# A helical minibinder on the surface of acylphosphatase

The starting design was an 88-residue minibinder that laid two helices against a bacterial acylphosphatase. Its first helix ran along the end of a target strand and the loop beyond it, while its second reached from the strands across to a target helix.

The target sequence: MSTVSVIAWVYGMVQGVGFRYHTQMQARQLGVRGYVRNCDDGSVEVVASGEADAIEQLAAWLKQGGPRHARVDKVLMEPHPATDARDFTIRY

The starting binder sequence: MSEEERRRLRRRVVAEFRRKLKKRARLYAEDPSVTEEKLLRSGAAFRRILFFVNGVEDSEISEGTKRELDEEMLRAFRRSVRERARRR

Structure prediction before any mutation:
């Protein structure tokens, strides 16, 4: 399997519902590196780097609605340079 | 979803992927450790993921189209590597 690095923007009811915290937990469990942060337009930005199957699983979790009480309407995804991060963090 | 709506979705998502593969090629060309083999393998994974988040199964796209997309990405990568070699 190959390393995949992406940036995603998640739209919907995704701020103020624990989205960043639960995204961090999912990413760490999958061995994915990067970060998650809230954007000014109400979206959540996720930068993720890891094994392809791990990134596929994280993407599926995001598309399926993320944590309980969130609503994910759309996920946009772009290529991203590999992160040099060694963990998955929340950025403010 | 109607058959026509499904066909329009596939065309839109493939077009989106074409734009992103050029960006991906440029980004990866900046990393000297990336070989053409690594580019293609990780590119196939990225295609599957991008298609999935947009509601398109990878199997809906012909192998011929996938080969064309791979060749487009390789050409963009090679061009970007040459451009990197010219910069300071």
């Amino acid at each position: 399997m190959s390393t995949v690095s992406v940036i995603a923007w998640v739209y919907g009811m995704v701020q103020g519902v624990g989205f960043r915290y639960h995204t961090q937990m999912q990413a760490r469990q999958l061995g994915v590196r990067g970060y998650v942060r809230n954007c000014d337009d109400g979206s959540v930005e996720v930068v993720a780097s890891g094994e392809a199957d791990a990134i596929e699983q994280l993407a599926a979790w995001l598309k399926q609605g993320g944590p309980r009480h969130a609503r994910v309407d759309k996920v946009l995804m772009e290529p991203h340079p590999a992160t040099d991060a060694r963990d998955f963090t929340i950025r403010y | 979803m109607s058959e026509e709506e499904r066909r329009r979705l596939r065309r839109r998502v493939v077009a989106e992927f074409r734009r992103k593969l050029k960006k991906r090629a440029r980004l990866y060309a900046e990393d000297p450790s990336v070989t053409e083999e690594k580019l293609l393998r990780s590119g196939a994974a990225f295609r599957r993921i991008l298609f999935f988040v947009n509601g398109v199964e990878d199997s809906e796209i012909s192998e011929g189209t996938k080969r064309e997309l791979d060749e487009e990405m390789l050409r963009a990568f090679r061009r970007s590597v040459r451009e990197r070699a010219r910069r300071r």

All structures and binding effects here are model predictions, and experiments might tell a different story.

On the binder's first helix, K20 and K23 formed salt bridges with target E78. Binder K20, R24 and L27 gathered around target P79, with L27 extending to target H80 and P81. On the second helix, F46 rested against target V6, E78 and P79, and I49 against target I55, E56 and M77. Binder R48 paired with target E56, and binder F52 lay over target A60 and K63. Binder R41 hydrogen-bonded to target S2, and binder V53 made a backbone hydrogen bond to target K63.

Each design carried one substitution in the binder and was compared with the baseline, meaning the best design up to that point.

## The first helix and target P79

The first design changed K to V at position 20, which was predicted to be tolerated. Valine gave up the salt bridge to target E78 but stayed against P79, suggesting that this charge pair was dispensable. With nothing gained, the baseline kept its lysine.

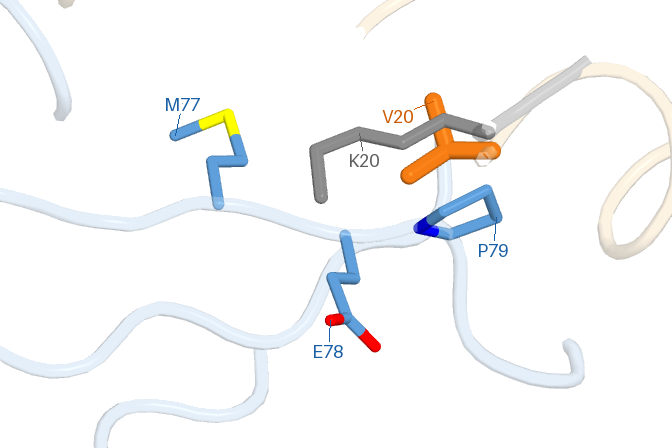
K to V at position 20, with the old side chain in gray, the new one in orange, and target M77, E78 and P79 in blue. Each close-up shows one of several predicted models, with close polar atoms joined by dashes; the text follows the consensus of the predictions, so the two can differ.

Changing L to A at position 27 was predicted to weaken binding greatly. Leucine had covered target P79, H80 and P81, and with alanine the binder could no longer be placed reliably. A methyl group was probably too short to reach this run of ring-shaped side chains.

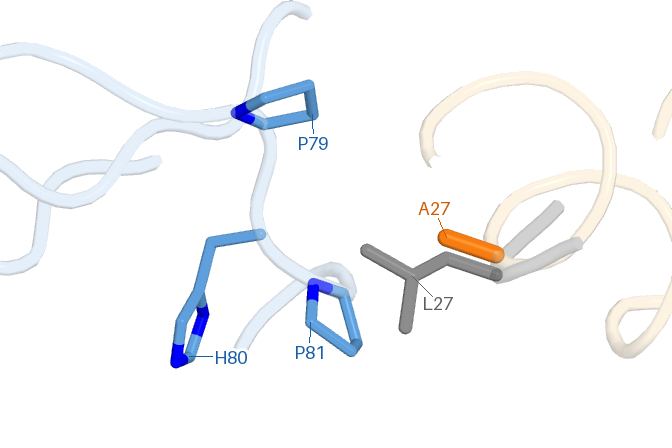
L to A at position 27, beside target P79, H80 and P81.

## The second helix across the target's helix and strands

At position 49, I to L was predicted to be neutral. Both isomers nestled against target I55, E56 and M77, so the site seemed to accept a hydrocarbon of this size with either branching pattern. Isoleucine stayed.

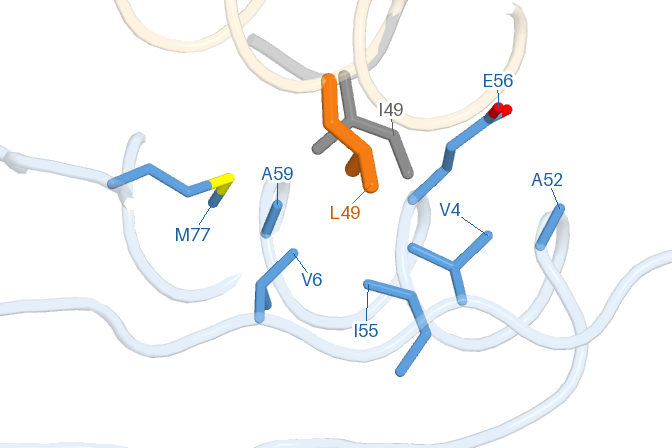
I to L at position 49, among target residues including I55, E56 and M77.

Next door, R to W at position 48 was predicted to be severely damaging. Arginine had formed a salt bridge with target E56, whereas the tryptophan design had no dependable binding arrangement. Either the missing charge or the bulky ring could have been responsible.

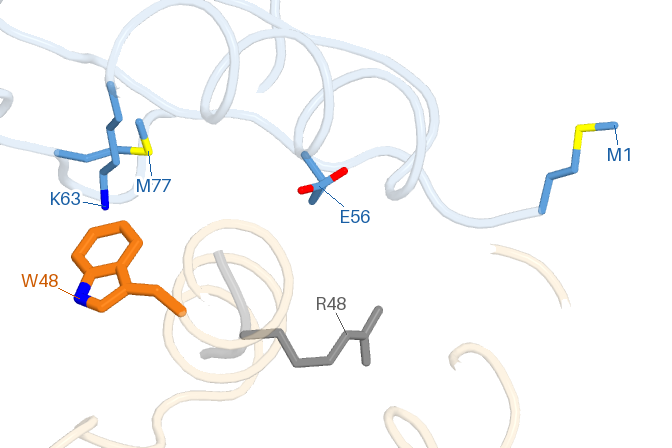
R to W at position 48, with target M1, E56, K63 and M77.

A large loss of binding was predicted for F to V at position 46. The phenyl ring had spanned target V6, E78 and P79, and with valine the binder's placement became uncertain. A short, branched side chain presumably could not cover the same stretch of strand surface.

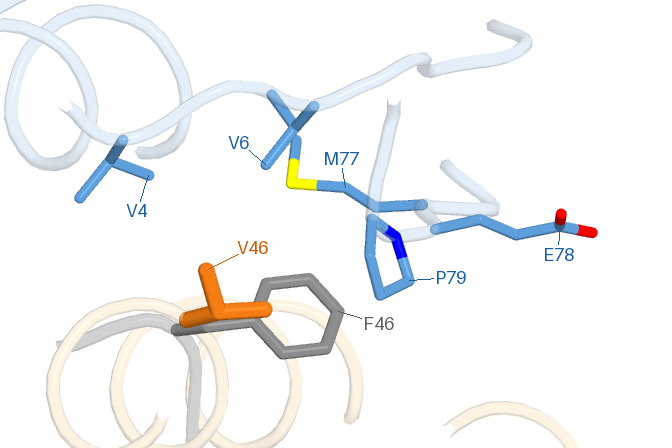
F to V at position 46, near target V4, V6, M77, E78 and P79.

The substitution of V to W at position 53 was predicted to weaken binding. Tryptophan touched target A59, L62, K63, V75 and M77, but the backbone hydrogen bond to K63 disappeared. Making room for the ring may have displaced the backbone, at a cost the broader contact did not repay.

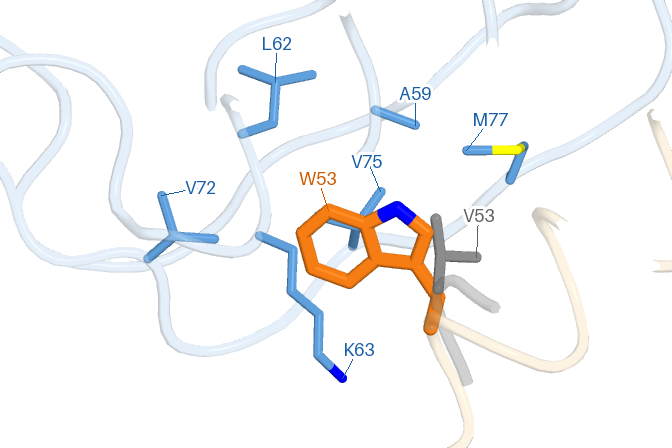
V to W at position 53, with target residues including A59, K63, V75 and M77.

## Around the target's acidic residues, E78 and E56

Back on the first helix, K to Y at position 20 was predicted to be damaging. Tyrosine lay against target E78 and P79 without a salt bridge, while binder Y28 gained a hydrogen bond to the backbone of target T3. Valine had shed the same bridge harmlessly, so an awkward fit of the aromatic ring was the likelier cause. The starting design remained the baseline.

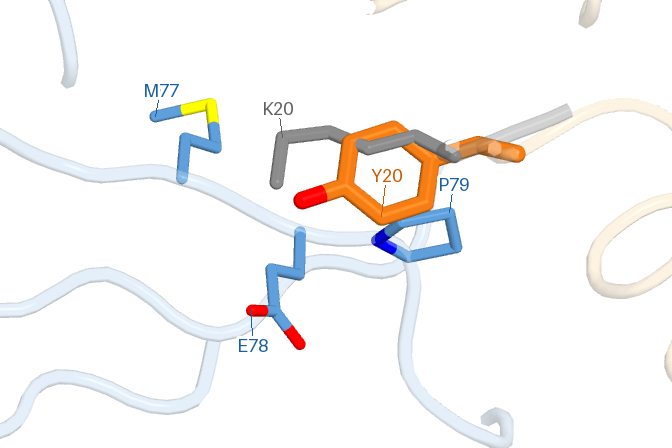
K to Y at position 20, beside target M77, E78 and P79.

On the second helix, F to L at position 52 was predicted to strengthen binding. Phenylalanine had contacted target A60 and K63, whereas leucine settled against E56, A59 and A60. Alanines leave a shallow surface on a helix, and the smaller aliphatic side chain may have fitted it more closely. This design became the baseline.

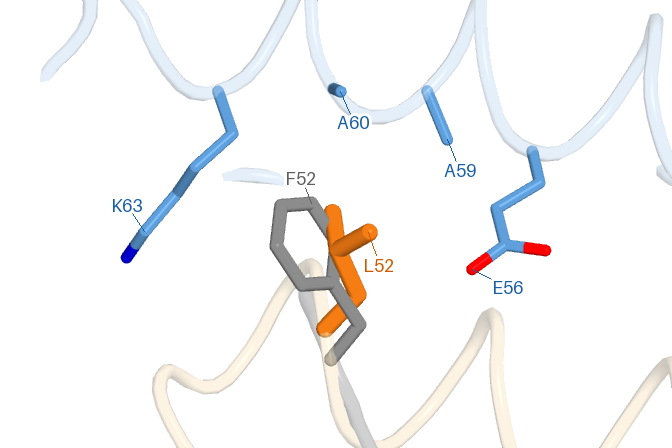
F to L at position 52, against target E56, A59, A60 and K63.

Changing R to V at position 48 was predicted to weaken binding sharply. Valine could not replace the salt bridge to target E56, and no convincing bound arrangement emerged. Since a large and a small uncharged residue had both fared badly, arginine's positive charge and reach looked like the important features.

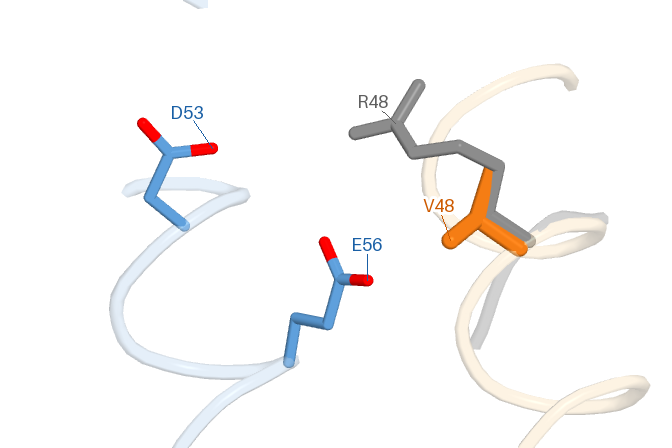
R to V at position 48, with the variant overlaid on the earlier design's pose near target D53 and E56.

The next design took L to G at position 52, and the prediction was for weaker binding. The packing against target E56, A59 and A60 gave way to a faint contact with K63, and binder V53 lost its contact with target M77. Glycine probably left the patch uncovered and may also have loosened the helix. Leucine was retained.

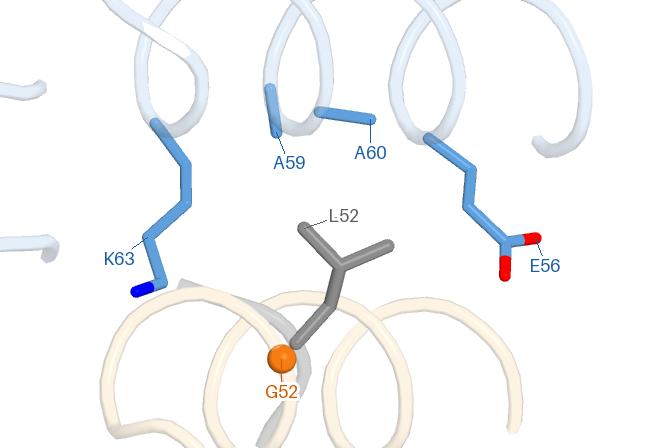
L to G at position 52, with target E56, A59, A60 and K63.

## The target's strands and neighboring loop

At position 23, K to V was predicted to be highly damaging. In this baseline the lysine only grazed target E78 and P79, and valine grazed P79 alone, so the contacts did not explain the size of the effect. Longer-range attraction to E78, or valine's poor suitability for helices, might have played a part.

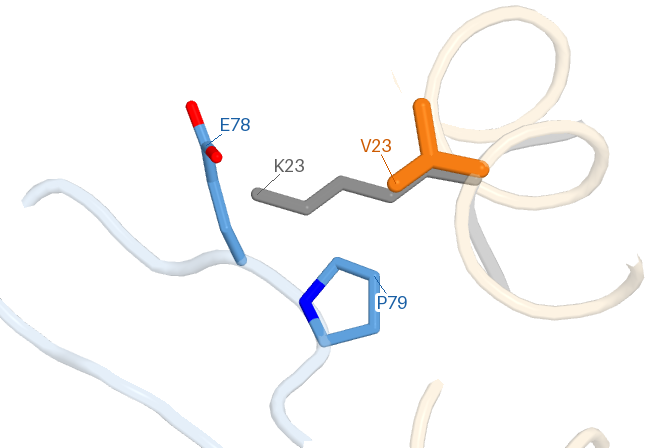
K to V at position 23, near target E78 and P79.

Much weaker binding was predicted for F to M at position 46. Methionine reached the same target residues as phenylalanine had in this baseline: V6, M77, E78 and P79. The identity of the neighbors therefore offered no explanation. Together with the valine result, this suggested a need for the broad, rigid face of an aromatic ring.

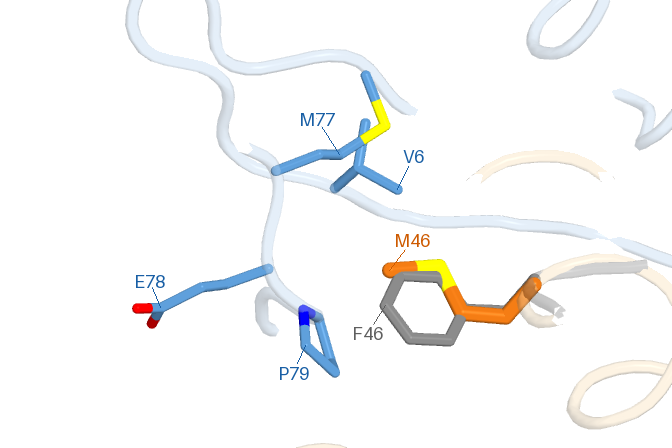
F to M at position 46, against target V6, M77, E78 and P79.

The substitution of L to I at position 27 was predicted to be advantageous. Isoleucine covered target P79, H80 and P81 just as leucine had, so no new partner accounted for the gain. Its branching may have matched the rings better while preserving the bulk that alanine lacked. The baseline now carried I27 along with L52.

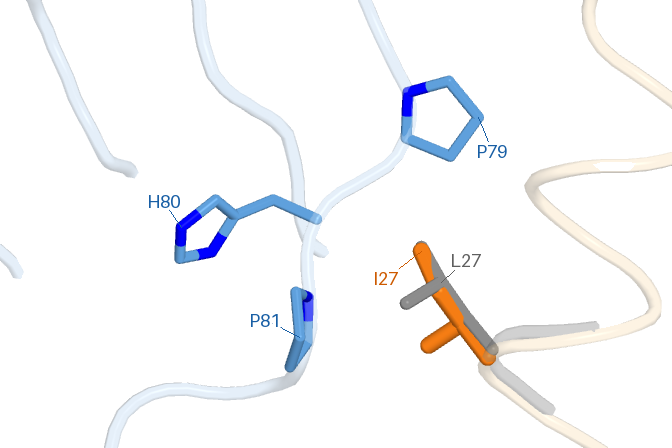
L to I at position 27, beside target P79, H80 and P81.

Changing S to Y at position 42 was predicted to weaken binding substantially. Serine had sat just within reach of target S2, T3 and V4. Tyrosine leaned on S2 alone, while binder K23 gained packing against target P79. These contacts gave no clear cause, though the ring may have been too large for the space beside the target's N terminus. Serine stayed.

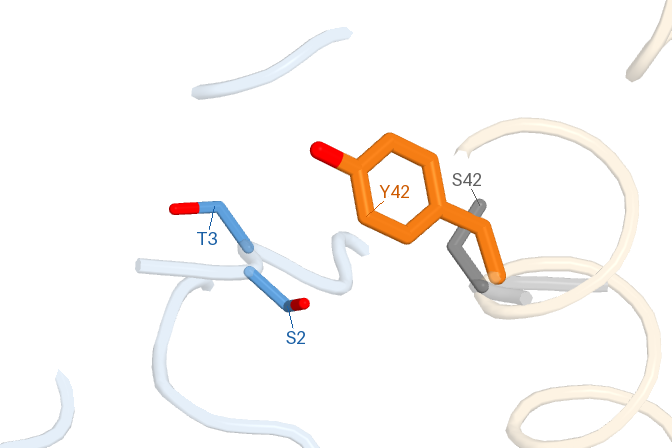
S to Y at position 42, near target S2 and T3.

## In and around the contacts with target M77

For F to T at position 17, the prediction was stronger binding. Neither residue made lasting contact with the target, but the neighbors rearranged. Binder R19 and K23 gained salt bridges to target E78, while binder K20 traded its own bridge for a hydrogen bond to the backbone of target M77. The benefit appeared indirect, perhaps because removing the ring let the first helix sit differently. T17 joined I27 and L52 in the baseline.

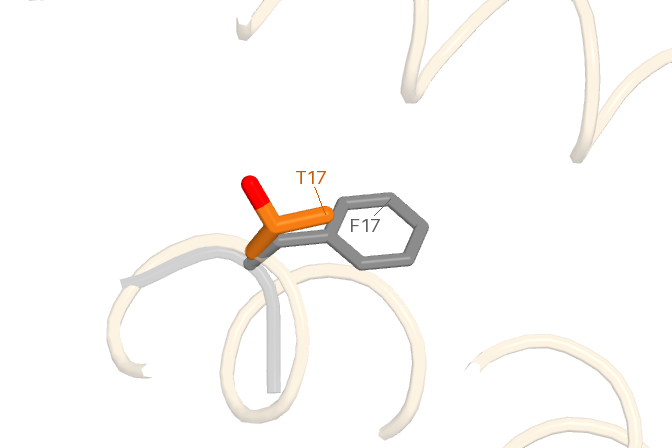
F to T at position 17, with no target residue close enough to be drawn.

At position 50, L to F was predicted to be tolerated. Either side chain rested on target M77. Elsewhere, binder K20 returned from the backbone of target M77 to its salt bridge with E78, and binder R19 lost its bridge. Binder Y28 picked up contact with target P81, as did binder F46 with target M77. The gains and losses may have offset each other, and the baseline kept leucine.

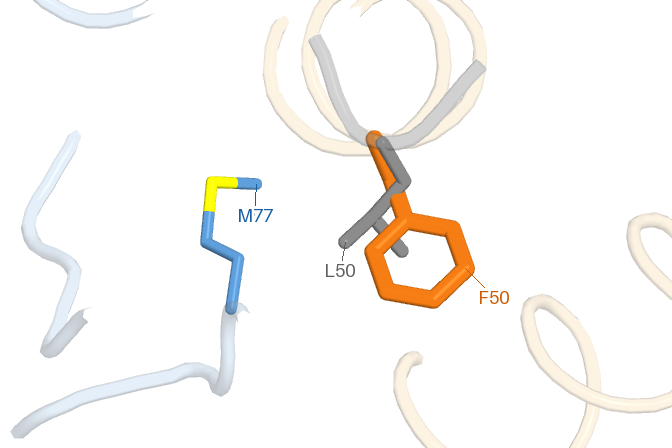
L to F at position 50, beside target M77.

Predicted binding was essentially unchanged by K to L at position 20. Leucine maintained the packing against target E78 and P79, although the hydrogen bond to the M77 backbone vanished, along with the bridge from binder R19 to target E78. As with valine, aliphatic contact seemed sufficient here. The substitution was not carried forward.

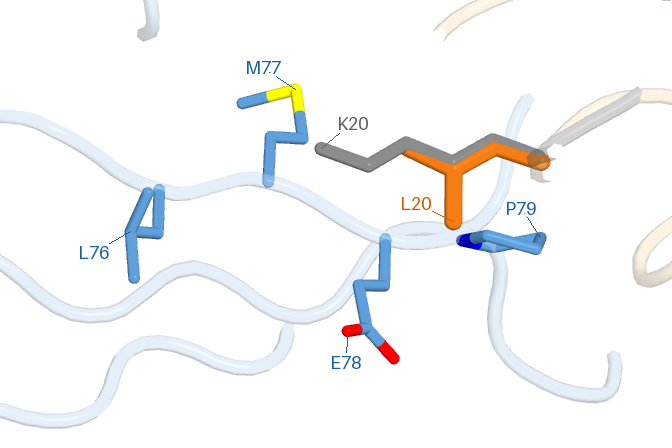
K to L at position 20, along target L76, M77, E78 and P79.

Changing I to N at position 49 was predicted to be very damaging. Isoleucine had fitted against target I55, E56 and M77, but the asparagine design sat differently on the target, with the new residue only skimming L76. A polar amide was probably ill suited to a largely nonpolar site that had accepted leucine.

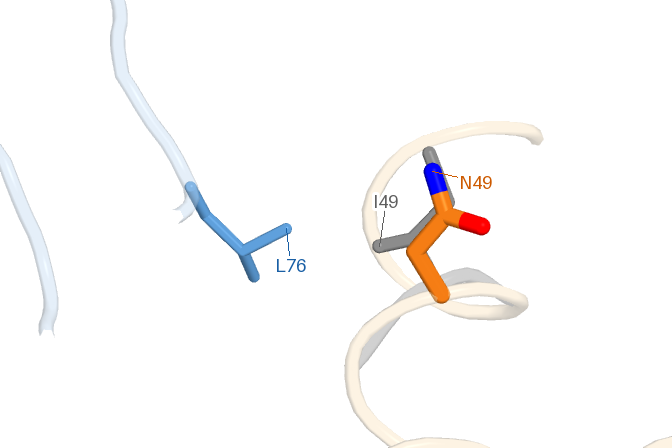
I to N at position 49, with the old binder overlaid on the new pose near target L76.

## The interface as a whole

The best design combined F to T at position 17, L to I at position 27 and F to L at position 52. It was predicted to bind far more strongly than the starting design, and its interface was modelled with confidence.

Its sequence: MSEEERRRLRRRVVAETRRKLKKRARIYAEDPSVTEEKLLRSGAAFRRILFLVNGVEDSEISEGTKRELDEEMLRAFRRSVRERARRR

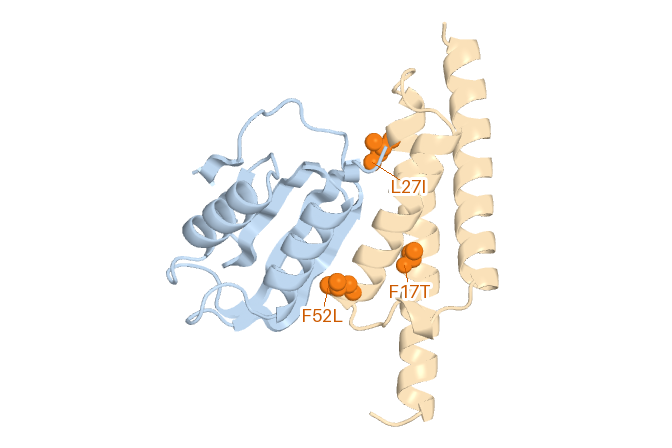
The whole final complex, with the target in pale blue, the binder in pale orange and the side chains that differ from the start as orange spheres.

The predictions favored a binder with closely fitted nonpolar anchors: phenylalanine at position 46 over the target's strands, isoleucine or leucine at 49 between its helix and M77, isoleucine at 27 against its P79 to P81 stretch, and leucine at 52 on its A59 and A60. Around these, they favored positive charge near the target's glutamates, especially binder R48 opposite target E56 and binder K23 near target E78. Binder position 20 was more permissive, accepting lysine, valine or leucine, and position 50 took leucine or phenylalanine. Away from direct contact, threonine was preferred to phenylalanine at 17.

The predictions argued against cutting binder positions 27 or 52 down to very small residues, replacing the ring at 46 with valine or methionine, putting a polar amide at 49, or exchanging the basic residues at 23 and 48 for hydrophobic ones. They also disfavored large aromatic rings at 20, 42 and 53, where a bigger side chain came with weaker predicted binding.